# Mutational analysis of a minibinder against an MqsA family antitoxin

The target was a bacterial MqsA family antitoxin of a type II toxin-antitoxin system.

Target sequence: MKCVICKHGETKPGLVTVTLERDECIIIIKKFPAEVCDNCGEYYLSDSITEQVLERAEIAVNNGAEVEIIRYAA

Starting binder sequence: SRFVEFNARVDEPFDEDDEISDDARAELEERLSEAAGLDLVIVGAEIRPIRGNTVATLYLRPADSEDDEPSGRYTYFPDRGIGIQQARVRVD

Computed backbone of the complex, before any changes:
């Protein structure tokens, strides 16, 4: 799709690092599949992928983690 | 292009019609501006359910930009109290 932020690039499949924060918990997910603008790097997540991000974040918070780094594709 | 990157945590709820109220908009703009270190305006919002969770994407621009087109996005999950993703706004 055409990127809505830079308005010049097209999105392509790629891998990104997603960082989320809730309270005192920081979750970093590496190699996360996304659609990535080939001009500016803005990334876009599908609904199923967004749900997985939420599930991982909730698990880390419930376990009392302060920082958790996960590789999605590993 | 030049981007300002920031992390923000907001938990402002949306009303029953999945719309952003004027009060919620003002609070979100204040918190996002504080996080980014520049005055930001919300120029659009997309609110959608994902398997019982609400996902909100706010479209942003600097208050002093030359047009009203979005130059940044911020995504958060009001139902979960999760402050979210690194965000960035284009400033040129």
């Amino acid at each position: 799709m055409k990127c809505v932020i830079c308005k010049h690039g097209e999105t392509k499949p790629g891998l990104v690092t997603v960082t989320l924060e809730r309270d005192e918990c920081i979750i970093i997910i590496k190699k996360f599949p996304a659609e990535v603008c080939d001009n500016c790097g803005e990334y876009y997540l599908s609904d199923s992928i967004t749900e997985q991000v939420l599930e991982r974040a909730e698990i880390a918070v419930n376990n009392g983690a302060e920082v958790e780094i996960i590789r999605y594709a590993a | 292009s030049r981007f300002v990157e920031f992390n923000a945590r907001v938990d402002e709820p949306f009303d029953e019609d999945d719309e952003i109220s004027d009060d919620a908009r003002a609070e979100l703009e204040e918190r996002l501006s504080e996080a980014a270190g520049l005055d930001l305006v919300i120029v659009g919002a997309e609110i959608r359910p994902i398997r019982g969770n609400t996902v909100a994407t706010l479209y942003l621009r600097p208050a002093d930009s030359e047009d009203d087109e979005p130059s940044g996005r911020y995504t958060y999950f009001p139902d979960r109290g999760i402050g979210i993703q690194q965000a960035r706004v284009r400033v040129d």

All structures and outcomes described here were predicted computationally, and none was measured by experiment.

## Variant 1: S71A and G83N

The double mutation S71A and G83N scored far above the starting design and became the reference, the design to which further mutations were applied. Ala71, in binder strand 4, only grazed target Ile5, as serine had. Asn83, in strand 5, kept the glycine's backbone hydrogen bond to target Glu21. Elsewhere, binder Arg9 gained a salt bridge to target Glu21 and binder Ile84 met target Leu20. The benefit may therefore have been indirect, and it could not be assigned to either mutation alone.

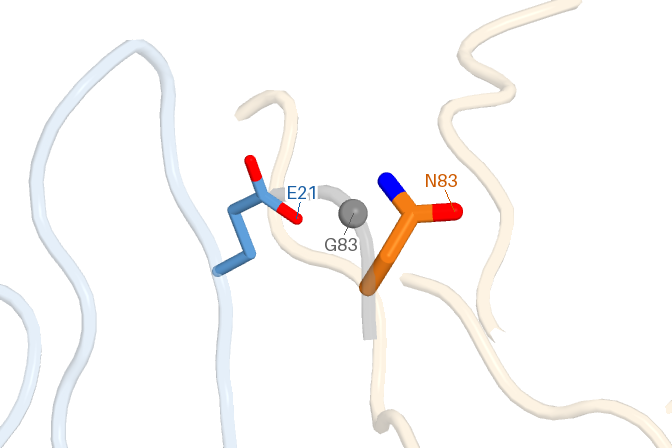
G83N beside target Glu21, with the old residue in gray, the new side chain in orange and the target residue in blue. Throughout, dashed lines are the polar contacts of just the one model drawn; some don't hold up in repeat predictions, and the text doesn't count them.

## Variant 2: I82W

With I82W the modelled interaction grew stronger, and this variant became the reference. In binder strand 5, isoleucine had rested against target Leu20 and Arg22. Tryptophan kept both, reached target Glu21, Cys25, Ile27, Leu54, Ala57 and Val61, and formed a hydrogen bond to target Glu58. Its large indole ring probably filled a mostly hydrophobic pocket between the target's strands and helix, outweighing the contacts lost by binder Gln85 and Gln86.

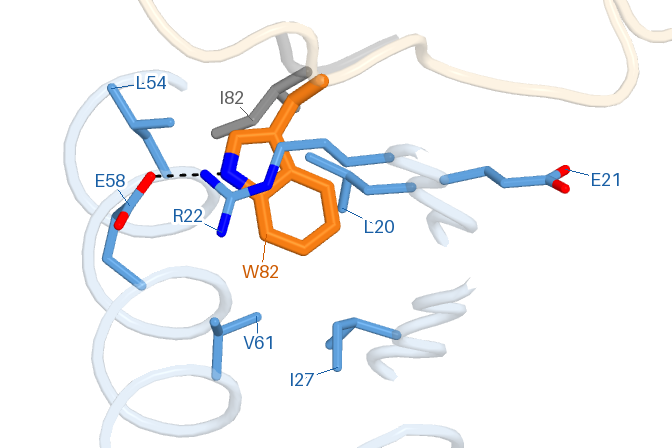
I82W among target Leu20, Glu21, Arg22, Ile27, Leu54, Glu58 and Val61.

## Variant 3: G72I and W82F

Combining G72I with W82F left the design far below the reference. Binder position 72 only brushed target Ile5 before and after. Phe82 retained much of the pocket but lost target Glu21, Cys25 and Leu54, along with the hydrogen bond to Glu58. A smaller ring with no donor group plausibly explained the decline, although G72I may have contributed.

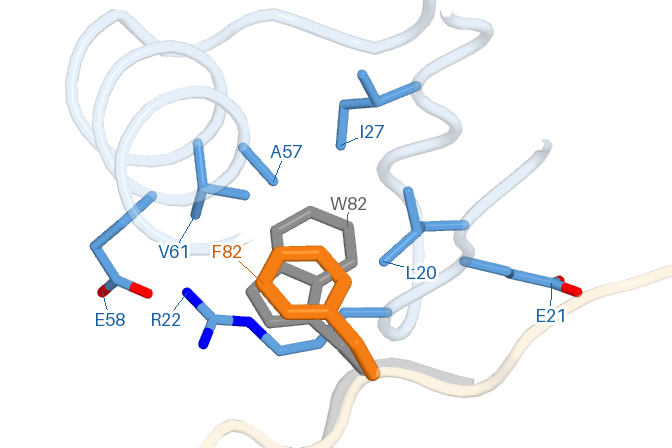
W82F with target Leu20, Glu21, Arg22, Ile27, Ala57, Glu58 and Val61.

## Variant 4: W82E

W82E made the modelled interaction much weaker. The tryptophan's contacts gave way to a marginal approach to target Glu21, and binder Arg80 lost its salt bridge to target Glu58. A carboxylate was presumably ill suited to a nonpolar pocket bordered by acidic residues.

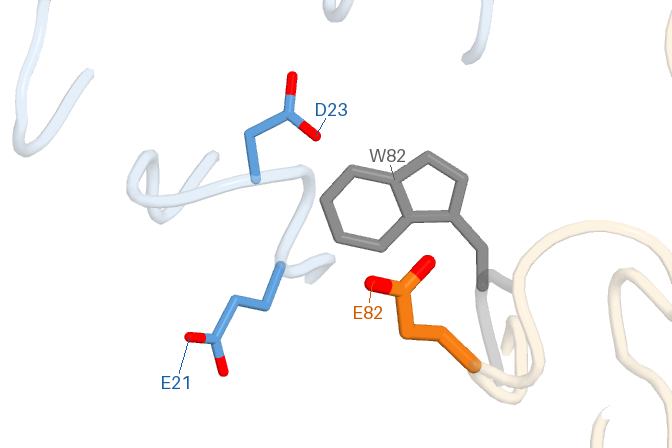
W82E near target Glu21 and Asp23, with the previous binder superimposed on the new pose.

## Variant 5: A71G and R80M

The variant carrying A71G and R80M scored about level with the reference and was not retained. Binder position 71 stayed at the fringe of target Ile5. In a binder loop, Met80 gave up the salt bridge to target Glu58 but lay against that residue and Leu54, while its backbone hydrogen-bonded to target Arg22. These contacts, with relief of the repulsion between two arginines, may have offset the lost charge pair.

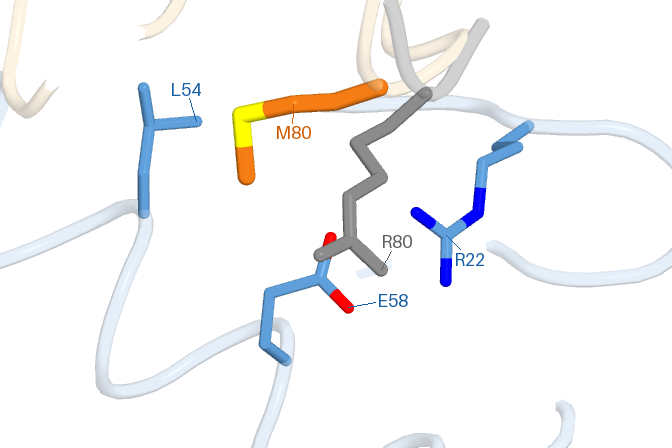
R80M with target Arg22, Leu54 and Glu58.

## Variant 6: W82V

W82V scored far below the reference. Valine only skimmed target Glu21 and Asp23, and the salt bridge from binder Arg80 to target Glu58 disappeared. Hydrophobic character alone seemed insufficient, probably because a short, branched side chain could not span the pocket.

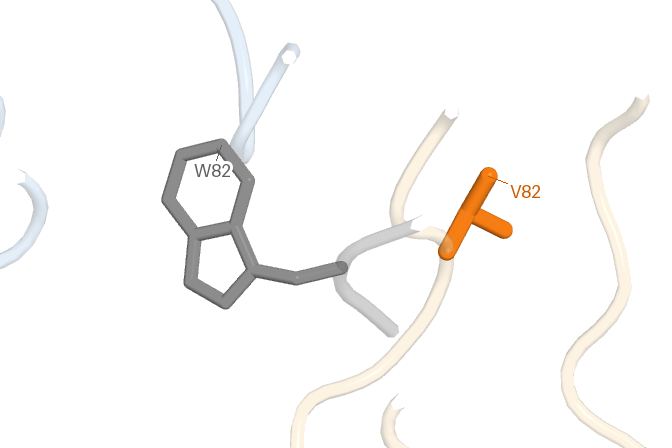
W82V, with the previous binder overlaid on the new pose and no target residue near enough to be shown.

## Variant 7: R48N and E69M

Together, R48N and E69M left the modelled interaction essentially unchanged, and the reference stood. Asn48, in binder strand 2, lost the arginine's salt bridge to target Asp47 and found no lasting partner. Loop residue Met69 still lay against target Lys7, without the glutamate's charge pairing. Both salt bridges appeared dispensable, as is common where water competes for charged groups.

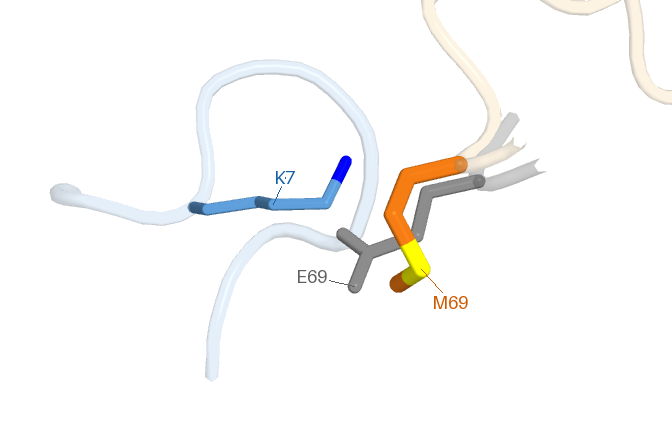
E69M beside target Lys7.

## Variant 8: R9N and R80Y

A much weaker modelled interaction followed from R9N and R80Y. In a binder loop, Arg9 had paired with target Glu21 and hydrogen-bonded to the backbone of target Asp23, whereas asparagine made no stable contact. Tyr80 lost the salt bridge to target Glu58 and scarcely reached target Arg22. Binder Trp82 also lost its hold on target Leu54 and Glu58, so the damage may have spread to the pocket, though the two mutations' effects could not be separated.

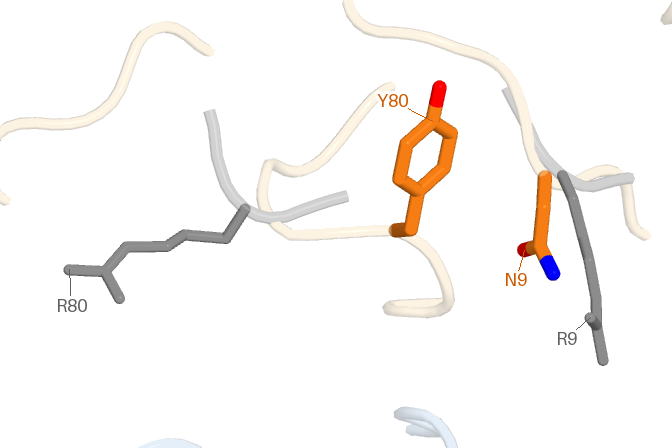
R80Y and R9N, with the previous binder superimposed on the new pose and no target residue within drawing range.

## Variant 9: I50V and R73K

I50V with R73K scored on a par with the reference, and neither was carried forward. Val50, in binder strand 2, kept target Glu51 and exchanged Thr50 for Asp47. Lys73, in strand 4, reproduced the arginine's contacts with target Ile5 and Tyr44, its salt bridge to Glu42 and its hydrogen bond to the Tyr43 backbone. Either long, positive side chain apparently suited this site.

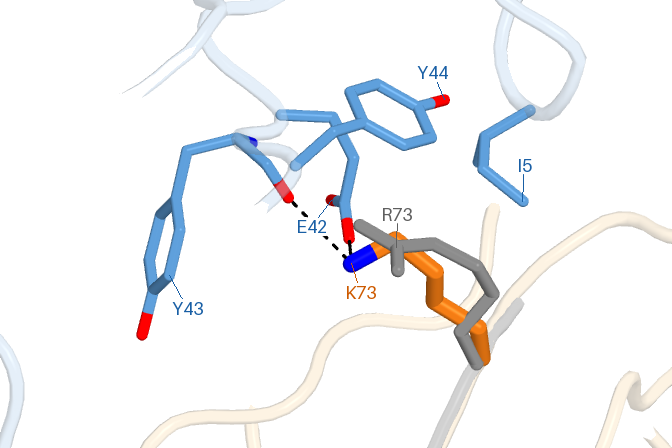
R73K with target Ile5, Glu42, Tyr43 and Tyr44.

## Variant 10: G81Y

G81Y made no appreciable difference to the modelled interaction and was not kept. The glycine in binder strand 5 had lain just within reach of target Glu21 and Arg22, and tyrosine settled against Arg22. Extra bulk beside the pocket thus seemed tolerated but unrewarded.

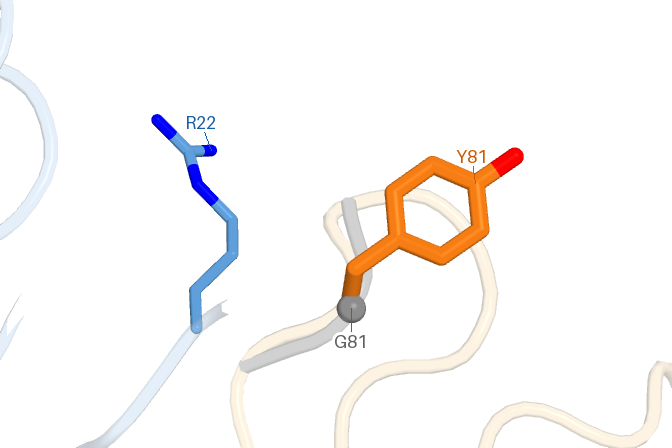
G81Y beside target Arg22.

## Variant 11: R80G and I84A

The pair R80G and I84A fell far below the reference. Glycine removed the binder loop's salt bridge to target Glu58 and may have loosened the approach to strand 5. Within that strand, Ala84 lost the isoleucine's hydrophobic contact with target Val18, although its backbone gained a hydrogen bond to target Tyr43. The salt bridge from binder Arg9 to target Glu21 also broke. Either truncation, or both, could have been responsible.

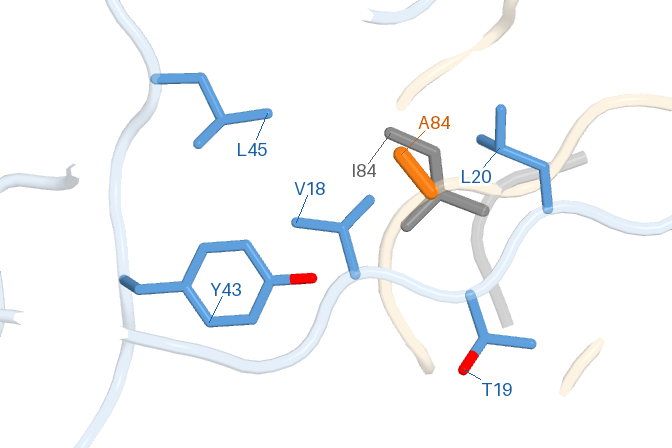
I84A with target Val18, Thr19, Leu20, Tyr43 and Leu45.

## Variant 12: R90Y

R90Y scored below the reference. In binder strand 6, arginine had donated a hydrogen bond to the backbone of target Ile5, despite lying near the positive target Lys7. Tyrosine merely leaned against Ile5. Binder Phe3 also lost target Ile5 and Cys40, and binder Arg88 lost its salt bridge to target Glu42, suggesting that Arg90 helped to seat this part of the interface.

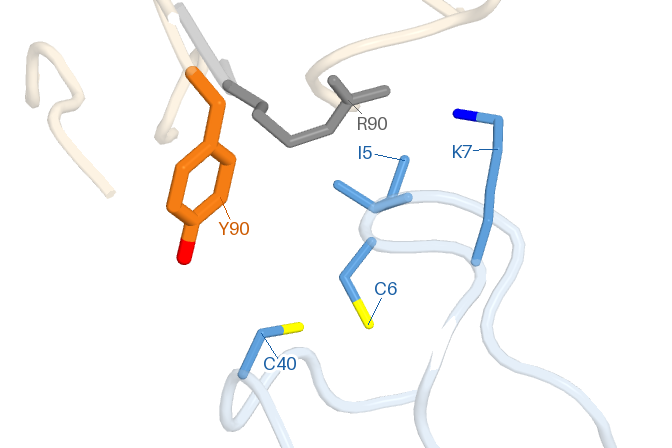
R90Y with target Ile5, Cys6, Lys7 and Cys40.

## Variant 13: N83I

The modelled interaction weakened sharply with N83I. Isoleucine preserved the backbone hydrogen bond to target Glu21 and added packing against that residue, so the contacts did not explain the result. The side chain at binder position 83 evidently mattered despite the unchanged backbone pairing.

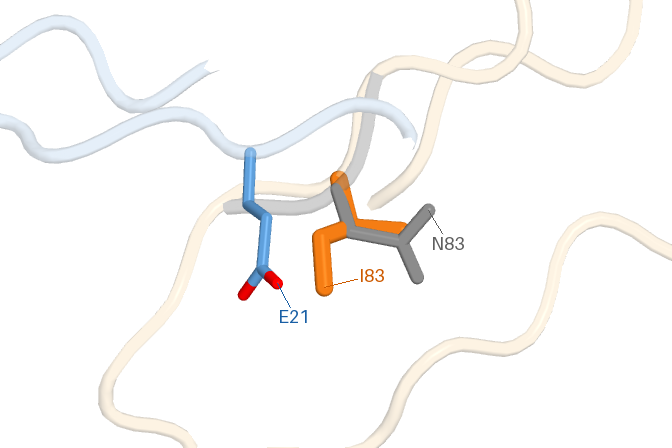
N83I beside target Glu21.

## Variant 14: P70V

P70V scored much like the reference and was not adopted. The binder's loop proline had made only glancing contact with target Val4, Ile5 and Lys7. Valine allowed a backbone hydrogen bond to target Lys7, which apparently added little.

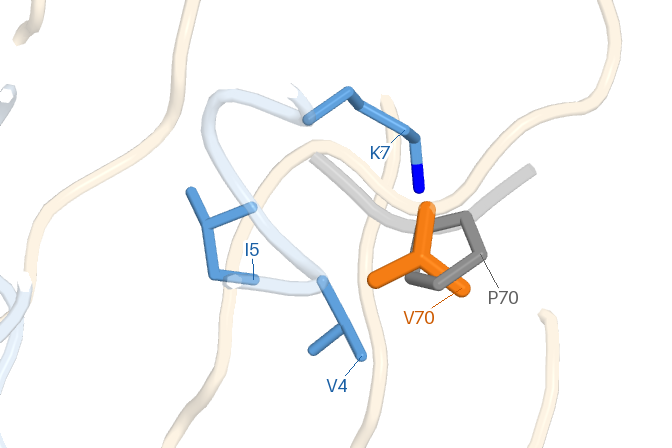
P70V with target Val4, Ile5 and Lys7.

## Variant 15: W82H

With W82H the design scored far below the reference. Of the tryptophan's target partners, histidine kept only Arg22. Although aromatic and able to donate a hydrogen bond, its ring was probably too small and polar for the pocket.

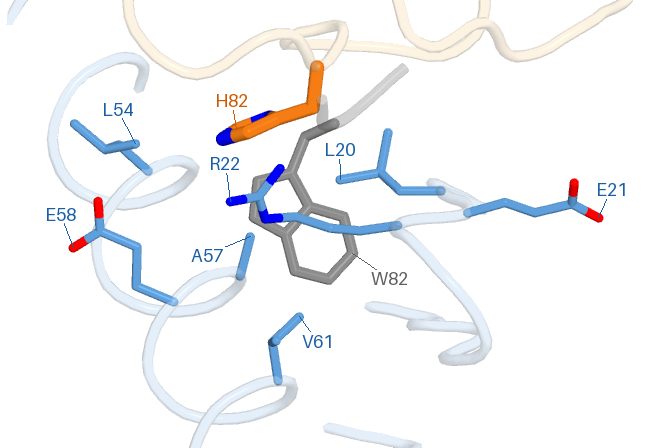
W82H with target Leu20, Glu21, Arg22, Leu54, Ala57, Glu58 and Val61.

## Variant 16: R80K

R80K left the modelled interaction about as strong as before, and the reference was kept. Lysine lay against target Arg22 and Glu58 without the arginine's salt bridge. As with methionine, a long, flexible side chain seemed to suffice.

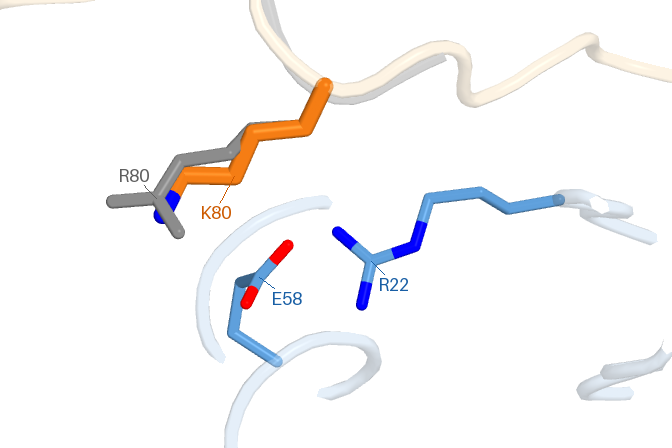
R80K with target Arg22 and Glu58.

## The final design: S71A, I82W and G83N

Variant 2 was the best design overall. It scored far above the start, and its interface was predicted with confidence.

Final binder sequence: SRFVEFNARVDEPFDEDDEISDDARAELEERLSEAAGLDLVIVGAEIRPIRGNTVATLYLRPADSEDDEPAGRYTYFPDRGWNIQQARVRVD

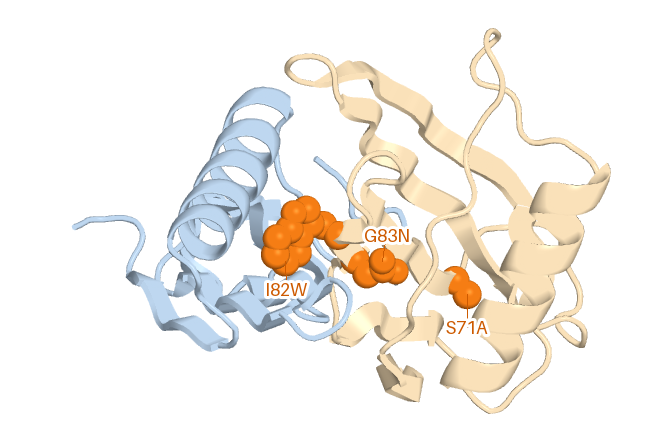
The final complex, with the target in pale blue, the binder in pale orange and the side chains that differ from the start as orange spheres.

## What the predictions favored

The predictions favored an interface centered on binder strand 5, with backbone hydrogen bonds from binder Asn83 and nearby Gln85 to target Glu21 and Thr19. Tryptophan was preferred at binder position 82, where it spanned the pocket from target Leu20 and Ile27 to Leu54 and Val61 and bonded to Glu58. Single mutations also supported asparagine over isoleucine at binder position 83, and arginine over tyrosine at 90, facing the backbone of target Ile5.

Around this core, binder position 73 accepted arginine or lysine opposite target Glu42, and position 80 accepted arginine, lysine or methionine. Changes at binder positions 48, 50, 69, 70 and 81 made little difference. Paired mutations argued, less conclusively, for keeping binder Arg9 and Ile84 and avoiding glycine or tyrosine at 80. Most consistently, the predictions disfavored replacing binder Trp82 with a smaller side chain, whether hydrophobic, polar or acidic.